An arginine near the front of the target gives this site its character: it is a long, positively charged side chain in a loop, just before a short strand with greasy residues. The target is a hemerythrin from Pseudomonadota, and the stretch shown may be one domain of it. The binder is a nanobody, numbered here sequentially along its chain rather than by an antibody scheme. The structures and the outcomes alike are computed: they record how a prediction model sees the interface, and nothing has been measured at the bench.

Target sequence: MTEQVSADERVIDVRQIDPRQRHIVILQLFEHLPASGALQLIADHDPKPLRFQIESKYGGNCLWAYLEEGPDVWRVRLRNVPTREKSNG

Starting nanobody, the first parent sequence: QVQLVETGGGLVQAGGSLRLSCAASGRPLSDYNVAWFRQAPGTEREFVALITVDGRTEYADSVKGRFVISRDNDKNMAYLQMNSLKSEDTAIYYCGAVPPYLVFPLTKPEGYDYWGQGTQVTVSS

Computed backbone of the complex, before any changes:
Amino acid sequence: MTEQVSADERVIDVRQIDPRQRHIVILQLFEHLPASGALQLIADHDPKPLRFQIESKYGGNCLWAYLEEGPDVWRVRLRNVPTREKSNG
Amino acid sequence: QVQLVETGGGLVQAGGSLRLSCAASGRPLSDYNVAWFRQAPGTEREFVALITVDGRTEYADSVKGRFVISRDNDKNMAYLQMNSLKSEDTAIYYCGAVPPYLVFPLTKPEGYDYWGQGTQVTVSS
């Protein structure tokens, strides 16, 4: 089986986003993912500040996984894990 | 977020010219890579031309030398000038747009998030 997951997952080149807008754009893209959907980020450094922000805002509703860990190219997958509809039940 | 509307299609004799326009609203078109695709009945959407945010252009081999893509960011418009039209250019033409940070081949329709409704071009012999 080919890596068909990447064809179904949006890939965002963070290096192409104005630094002042990066977190806003990435969070907006994440929030619009369908349930169990994912996106990938390509960056030129470990995006620790973004990870901190995402973990603070979404907790276990976002799965963060490194796909490539530098030193020149960093690739991360963010997966939307929505709370079950009966979360209050 | 950006809405696209194509205009300028119509009936034209072979050898003639048409200029298609893609009007954008809601967001500046200057923030997007823009492309024209076309679709004849019974076929998939076929790449025609693209222009990136930094002005680089690419053309399908079948239209190179006859078609010119351009944009006017002040008017929030993109254009496709079609010259020396042939019957095989008959199709519905679509304008597509995508932010440059989304990584996907720009010559594939899957690389574009926003589409207009299309405009018909019919080339009679």

The arginine is R10 of the target. Beside it lie the loop residues A7, D8 and E9, then the strand V11, I12 and D13, with Q16, I17, V25 and L29 close by. The starting nanobody meets this surface through its CDR3 loop. Binder Y101 lies against I12, Q16, I17 and V25 and shares a backbone-to-backbone hydrogen bond with D13. Binder L102 rests on R10, binder V103 pairs backbone to backbone with V11 while covering V11 and D13, and binder D113 forms a salt bridge with R10.

The first candidate carries Y101F + V103I, two conservative replacements in the middle of CDR3. Computed binding goes down sharply, and the parent sequence stays. In the parent, Y101 fills the greasy patch around I12 and V103 pairs with V11; in the candidate, neither new side chain has a dependable placement. Both replacements keep a nonpolar character, so the contacts alone do not explain the size of the drop, and the pair cannot say which one matters.

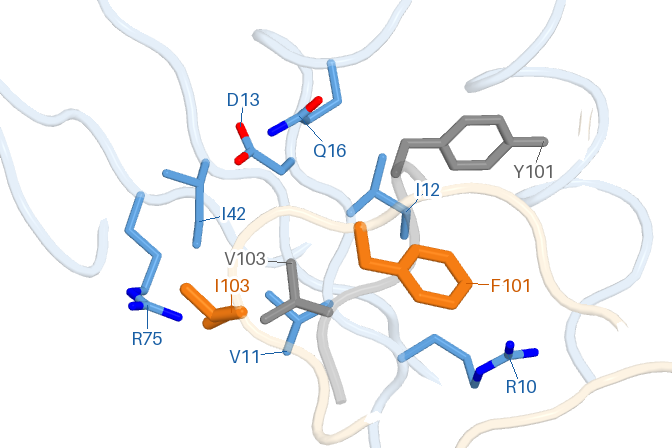
Close-up of Y101F + V103I, with the old side chains in gray, the new ones in orange and target residues including V11, I12, D13 and Q16 in blue. The close-ups each come from a single predicted structure, whose polar contacts are dashed; the text goes by what most predictions agree on, which may be fewer bonds.

The next candidate makes Y101F alone. Its predicted affinity is far lower than the parent's, so nothing is carried forward. The tyrosine's contacts with I12, Q16, I17, V25 and D13 are no longer modelled with any confidence. Phenylalanine keeps the ring and loses only the hydroxyl, which suggests that this polar group matters in the present sequence. This replacement is enough by itself for a large loss, though V103I remains unjudged.

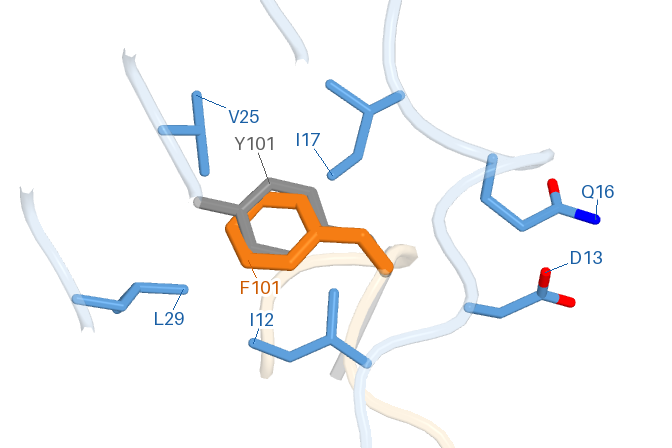
Close-up of Y101F beside target residues I12, D13, Q16, I17, V25 and L29.

V103F puts a large aromatic ring where the binder has a compact valine. By the score the candidate is far inferior, and the parent sequence is kept. V103 covers V11 and D13 and holds a backbone pairing with V11; for F103 the model finds no reliable arrangement. A plausible reading is that the ring is too bulky for a place that valine fits.

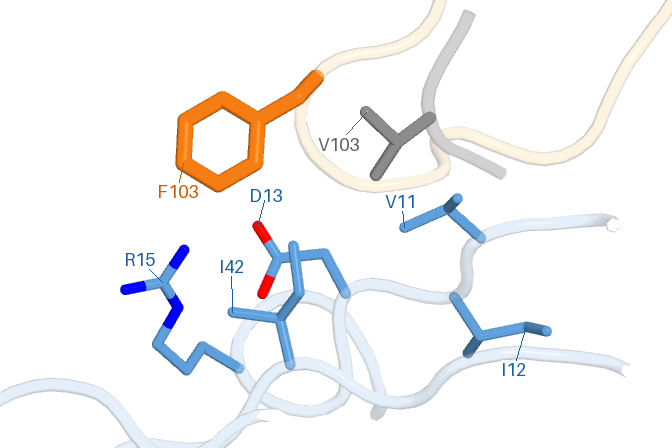
Close-up of V103F beside target residues V11, I12, D13, R15 and I42.

Y101E + L102Y changes two neighbors at once, bringing an acid to one position and a ring to the other. Computed binding falls a long way, and the parent sequence is unchanged. Y101's contacts with the I12 patch and L102's contact with R10 both lose their definition. A negative charge among I12, I17 and V25 probably fits poorly, but L102Y is not tested separately and may share the blame.

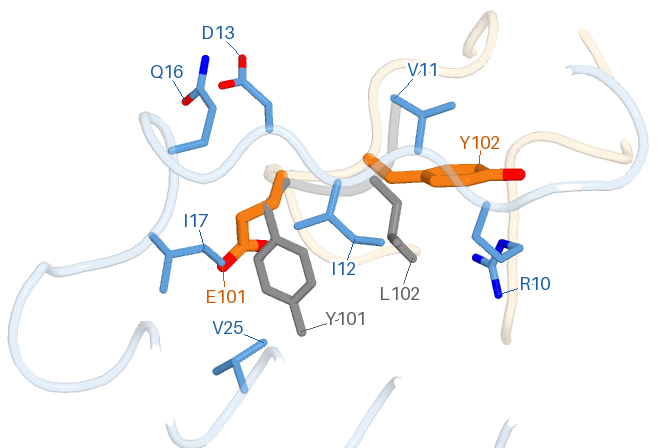
Close-up of Y101E + L102Y beside target residues R10, V11, I12, D13, Q16, I17 and V25.

E110Y works farther along CDR3, where the parent's glutamate has no steady contact with the target. This candidate is superior by the score, and E110Y is carried forward. The new tyrosine only grazes A7, while the backbone of neighboring G111 gains a hydrogen bond to R10. The direct contact is slight, so the gain may owe more to the loop around position 110 than to the tyrosine's own grip.

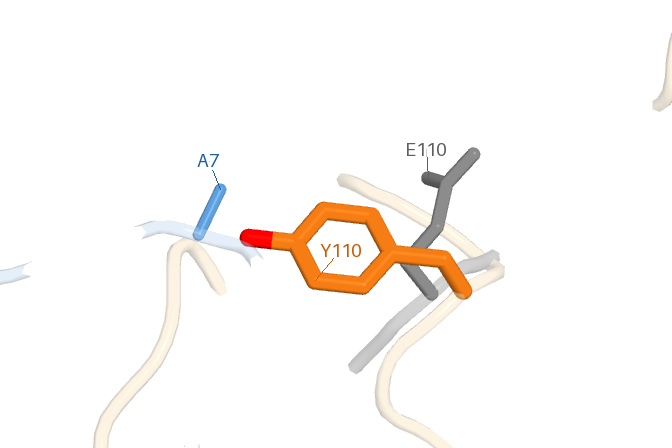
Close-up of E110Y beside target residue A7.

With Y110 now in the parent sequence, Y101K tests a long, positively charged side chain at the center of the interface. Predicted affinity drops heavily, and the replacement is not kept. The tyrosine's place against I12, Q16, I17 and V25 is not taken over by the lysine in any trustworthy way. The likely reason is that a charged group gains little from such largely nonpolar company.

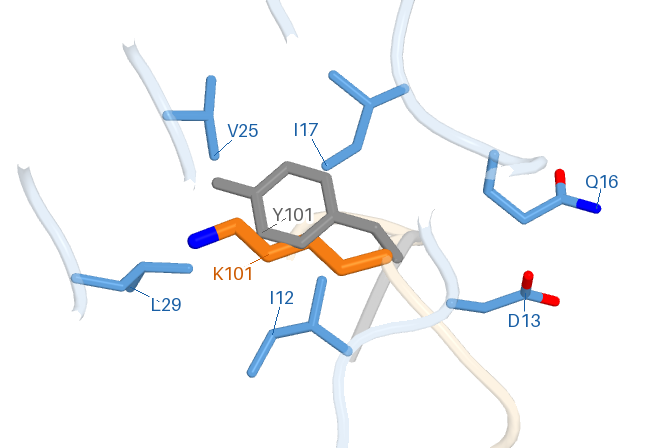
Close-up of Y101K beside target residues I12, D13, Q16, I17, V25 and L29.

P100L + Y101N alters the proline just before the central tyrosine together with the tyrosine itself. The candidate is far inferior by the score, and the parent sequence stands. P100 only brushes Q16, whereas Y101 has the broad contact; neither replacement is placed with confidence. Asparagine is smaller and more polar than tyrosine, so it probably covers the greasy patch less well, but the share due to P100L is unknown.

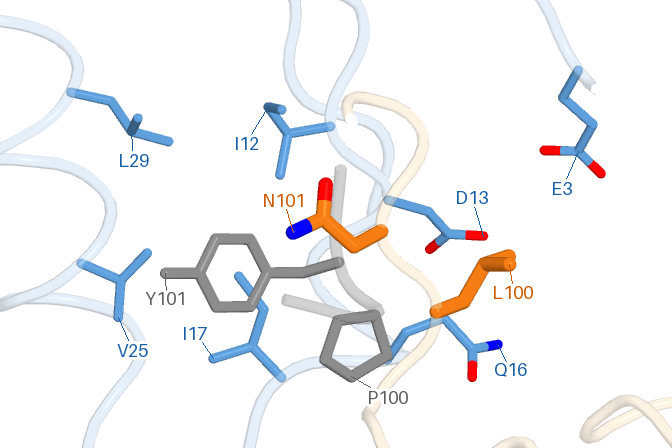
Close-up of P100L + Y101N beside target residues including I12, D13, Q16, I17 and V25.

Y101F returns, this time in the parent sequence that carries Y110. Computed binding is essentially level, and the parent keeps its tyrosine. F101 preserves every listed contact of Y101, including the backbone hydrogen bond with D13. Elsewhere F104 gains contact and backbone pairing with V11, P105 comes to rest on R10, and G111 loses its backbone hydrogen bond to R10. The hydroxyl therefore seems dispensable here, although the same replacement costs a great deal when position 110 is glutamate: its effect depends on the surrounding sequence.

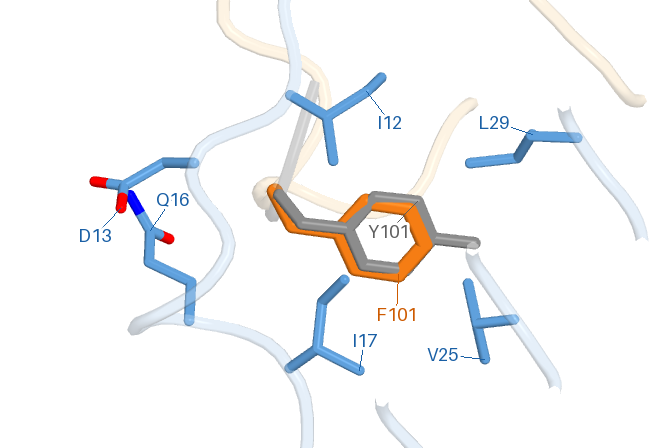
Close-up of Y101F in the Y110 background, beside target residues I12, D13, Q16, I17, V25 and L29.

D113W exchanges an acid near the end of CDR3 for a large, neutral aromatic. Predicted affinity is much lower, and D113 remains. In the parent this aspartate forms a salt bridge with R10; the tryptophan has no dependable pose. The simplest inference is one of charge, since tryptophan cannot replace a salt bridge to an arginine.

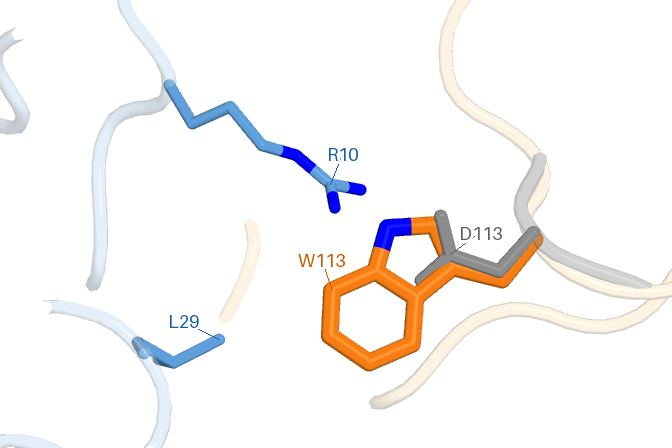
Close-up of D113W beside target residues R10 and L29.

P100I revisits the proline, now as a single replacement. The candidate is inferior by the score, a plain loss rather than a large one, and P100 stays. Isoleucine actually makes fuller contact with Q16 than proline does, so the listed contacts do not explain the result. More contact at one residue is not the same as a better predicted interface.

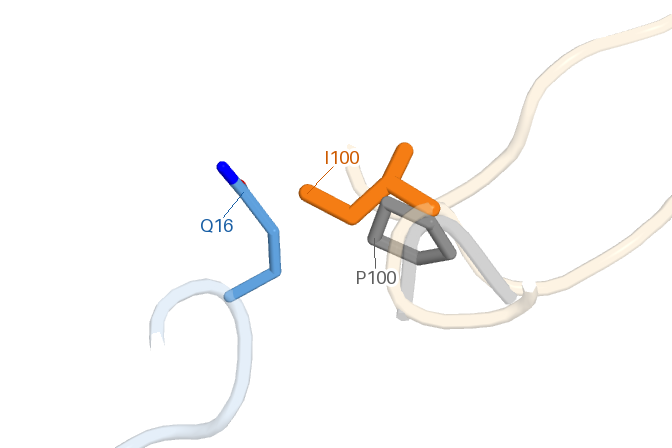
Close-up of P100I beside target residue Q16.

G111D gives the glycine an acidic side chain close to R10. Computed binding goes down, and the replacement is dropped. On charge alone the aspartate might look attractive, yet it merely skims R10, and the backbone hydrogen bond from G111 is gone. The pose shifts as well: F104 now covers and pairs with V11, and Y110 leans on R10. These gains evidently do not make up for whatever is lost, perhaps because the glycine's lack of a side chain is useful here.

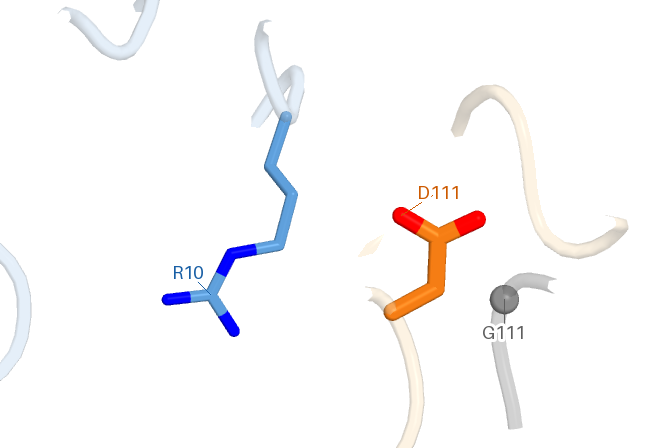
Close-up of G111D beside target residue R10.

L102E + V103M joins an acid facing R10 to a longer, flexible nonpolar side chain next door. Predicted affinity falls far below the parent's, and both original residues stay. In the current parent, L102 touches I12 as well as R10, and V103 holds V11 and D13; neither arrangement survives with confidence. Glutamate could suit R10 by charge but probably not the greasy I12, and the pairing leaves V103M's part open.

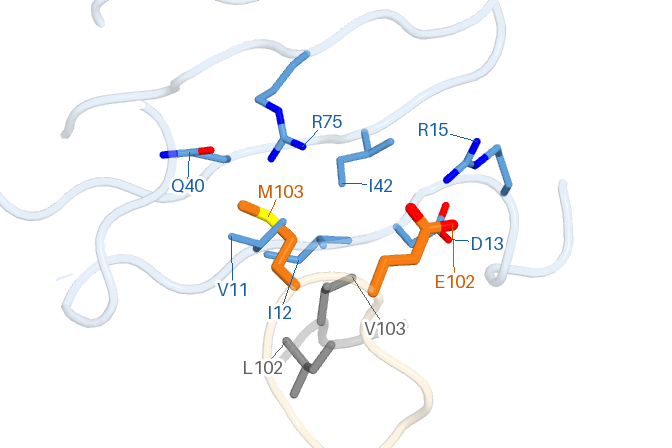
Close-up of L102E + V103M beside target residues including V11, I12, D13 and R15.

Y101I keeps the central position nonpolar but removes the aromatic ring. The candidate is far inferior by the score, so Y101 is retained. The contacts with I12, Q16, I17 and V25 and the backbone bond with D13 all lose a confident placement. F101 holds these contacts in the same parent sequence, which suggests that the broad, flat ring matters and that greasiness alone is not enough.

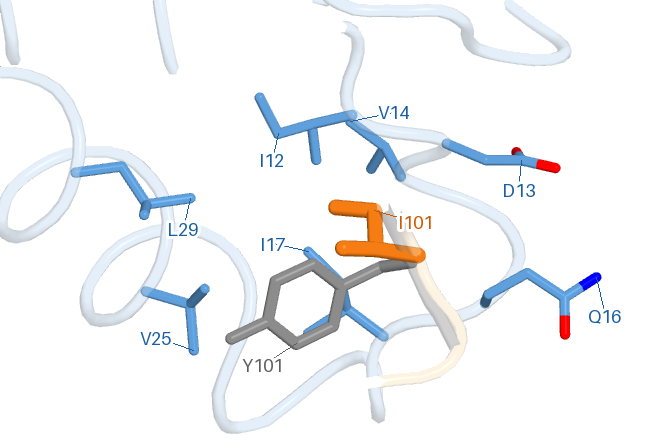
Close-up of Y101I beside target residues including I12, D13, Q16, I17 and V25.

G111L tries a bulky nonpolar side chain at the glycine. Computed binding drops steeply, and G111 remains. The parent's backbone hydrogen bond to R10 disappears, with no reliable pose for the leucine. Together with the milder loss from G111D, this hints that a side chain of any kind is unwelcome here, though only these two have been tried.

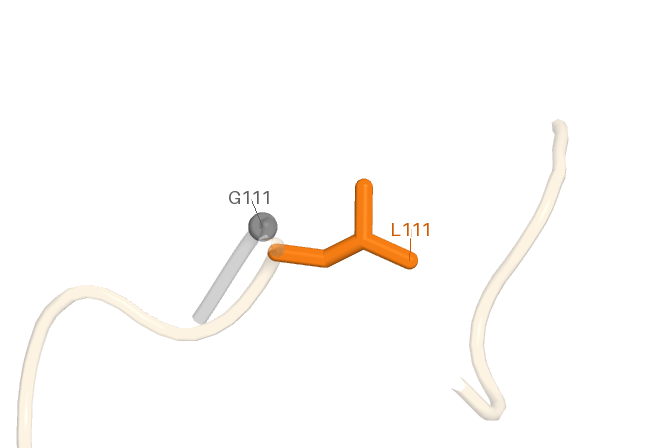
Close-up of G111L, with no target residue near enough to be drawn.

Y112F removes a hydroxyl from a residue that has no steady contact with the target. The predicted affinity is higher, and Y112F joins E110Y in the parent sequence. F112 does not touch the target steadily either, so any benefit must be indirect. The pose shifts: F104 now covers and pairs with V11, Y110 rests on R10, and G111 gives up its backbone hydrogen bond. Similar gains at F104 accompany the weaker G111D, so they cannot be the whole explanation.

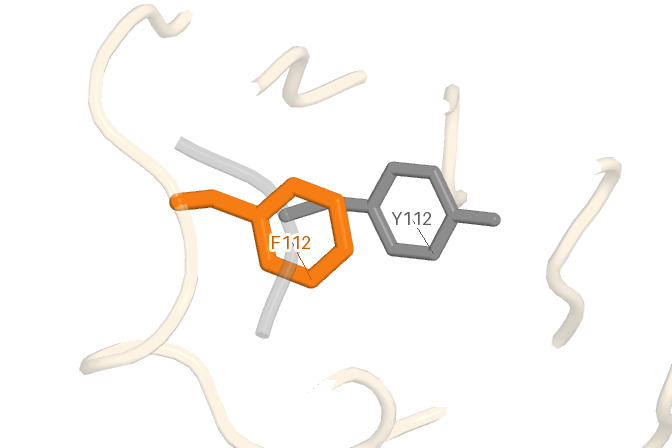
Close-up of Y112F, with no target residue near enough to be drawn.

L102F + Y110S enlarges one side chain and shrinks another. The candidate is superior by the score, and both replacements are carried forward, with serine taking the place of the earlier tyrosine at 110. F102 keeps L102's contacts with R10 and I12 and adds L29, as might be expected of a larger nonpolar group. S110 only skims D8 and R10, which Y110 had covered more fully. Meanwhile K108 forms a salt bridge with D8, V103 regains contact with D13, and the G111 backbone bond to R10 returns. The two replacements are not separated, so neither can claim the gain.

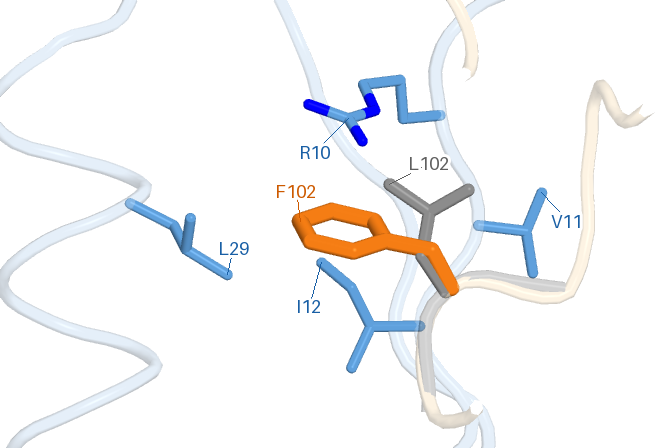
Close-up of L102F, from the candidate L102F + Y110S, beside target residues R10, V11, I12 and L29.

P105R replaces a proline that lies against R10 with a second arginine. Computed binding goes down by a wide margin, and P105 stays. R105 reaches A7, touching it and making a side-chain hydrogen bond to its backbone. In exchange, the F104 backbone pairing with V11, the K108 salt bridge with D8 and the G111 backbone bond to R10 all vanish. Two positive charges close together probably repel, and one new hydrogen bond does not compensate.

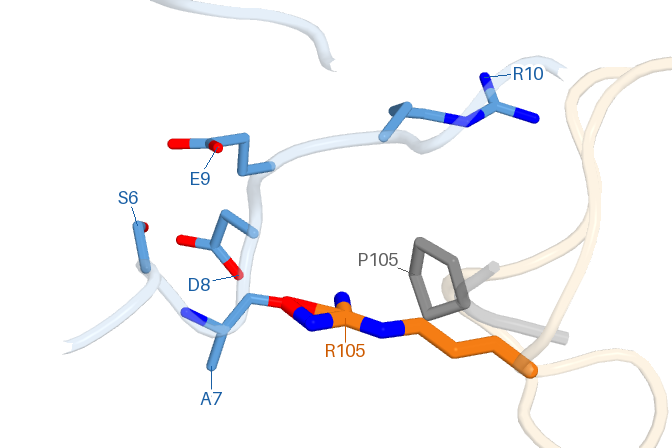
Close-up of P105R beside target residues S6, A7, D8, E9 and R10.

The best design overall is therefore the parent sequence that holds L102F, E110S and Y112F relative to the start. Its predicted affinity is far higher than that of the starting nanobody, and its modelled interface is confident.

Final nanobody sequence: QVQLVETGGGLVQAGGSLRLSCAASGRPLSDYNVAWFRQAPGTEREFVALITVDGRTEYADSVKGRFVISRDNDKNMAYLQMNSLKSEDTAIYYCGAVPPYFVFPLTKPSGFDYWGQGTQVTVSS

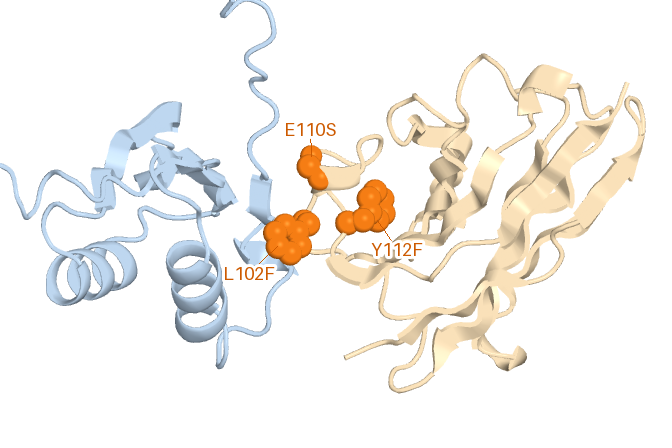
The whole final complex, with the target in pale blue, the binder in pale orange and the side chains that differ from the start as orange spheres.

What this target wants, as far as the predictions favor anything, is an aromatic center framed by well-placed charges. Position 101 carries the greasy patch of I12, I17 and V25 along with Q16, and it favors tyrosine. Phenylalanine is an equal only in the later background, while lysine and isoleucine fail alone, and glutamate and asparagine fail in company. Position 102 appears to accept a large nonpolar side chain over R10, I12 and L29, though the support for phenylalanine comes from a paired replacement. Position 103 favors valine: phenylalanine fails alone, and isoleucine and methionine fail only in pairs.

Around R10, the predictions favor keeping the acid at 113, the bare glycine at 111 and the uncharged proline at 105, and avoiding added positive charge at 105. A lysine at 108 can meet D8, although no replacement tests it directly. Proline at 100 is preferred to isoleucine, for reasons the contacts do not show. Positions 110 and 112 touch the target little or not at all in the final model, yet changes there accompany gains, so residues at the edge of an interface deserve attention too. The broader lesson is to judge a replacement by the whole predicted interface, and in its own sequence background, rather than by a single new contact.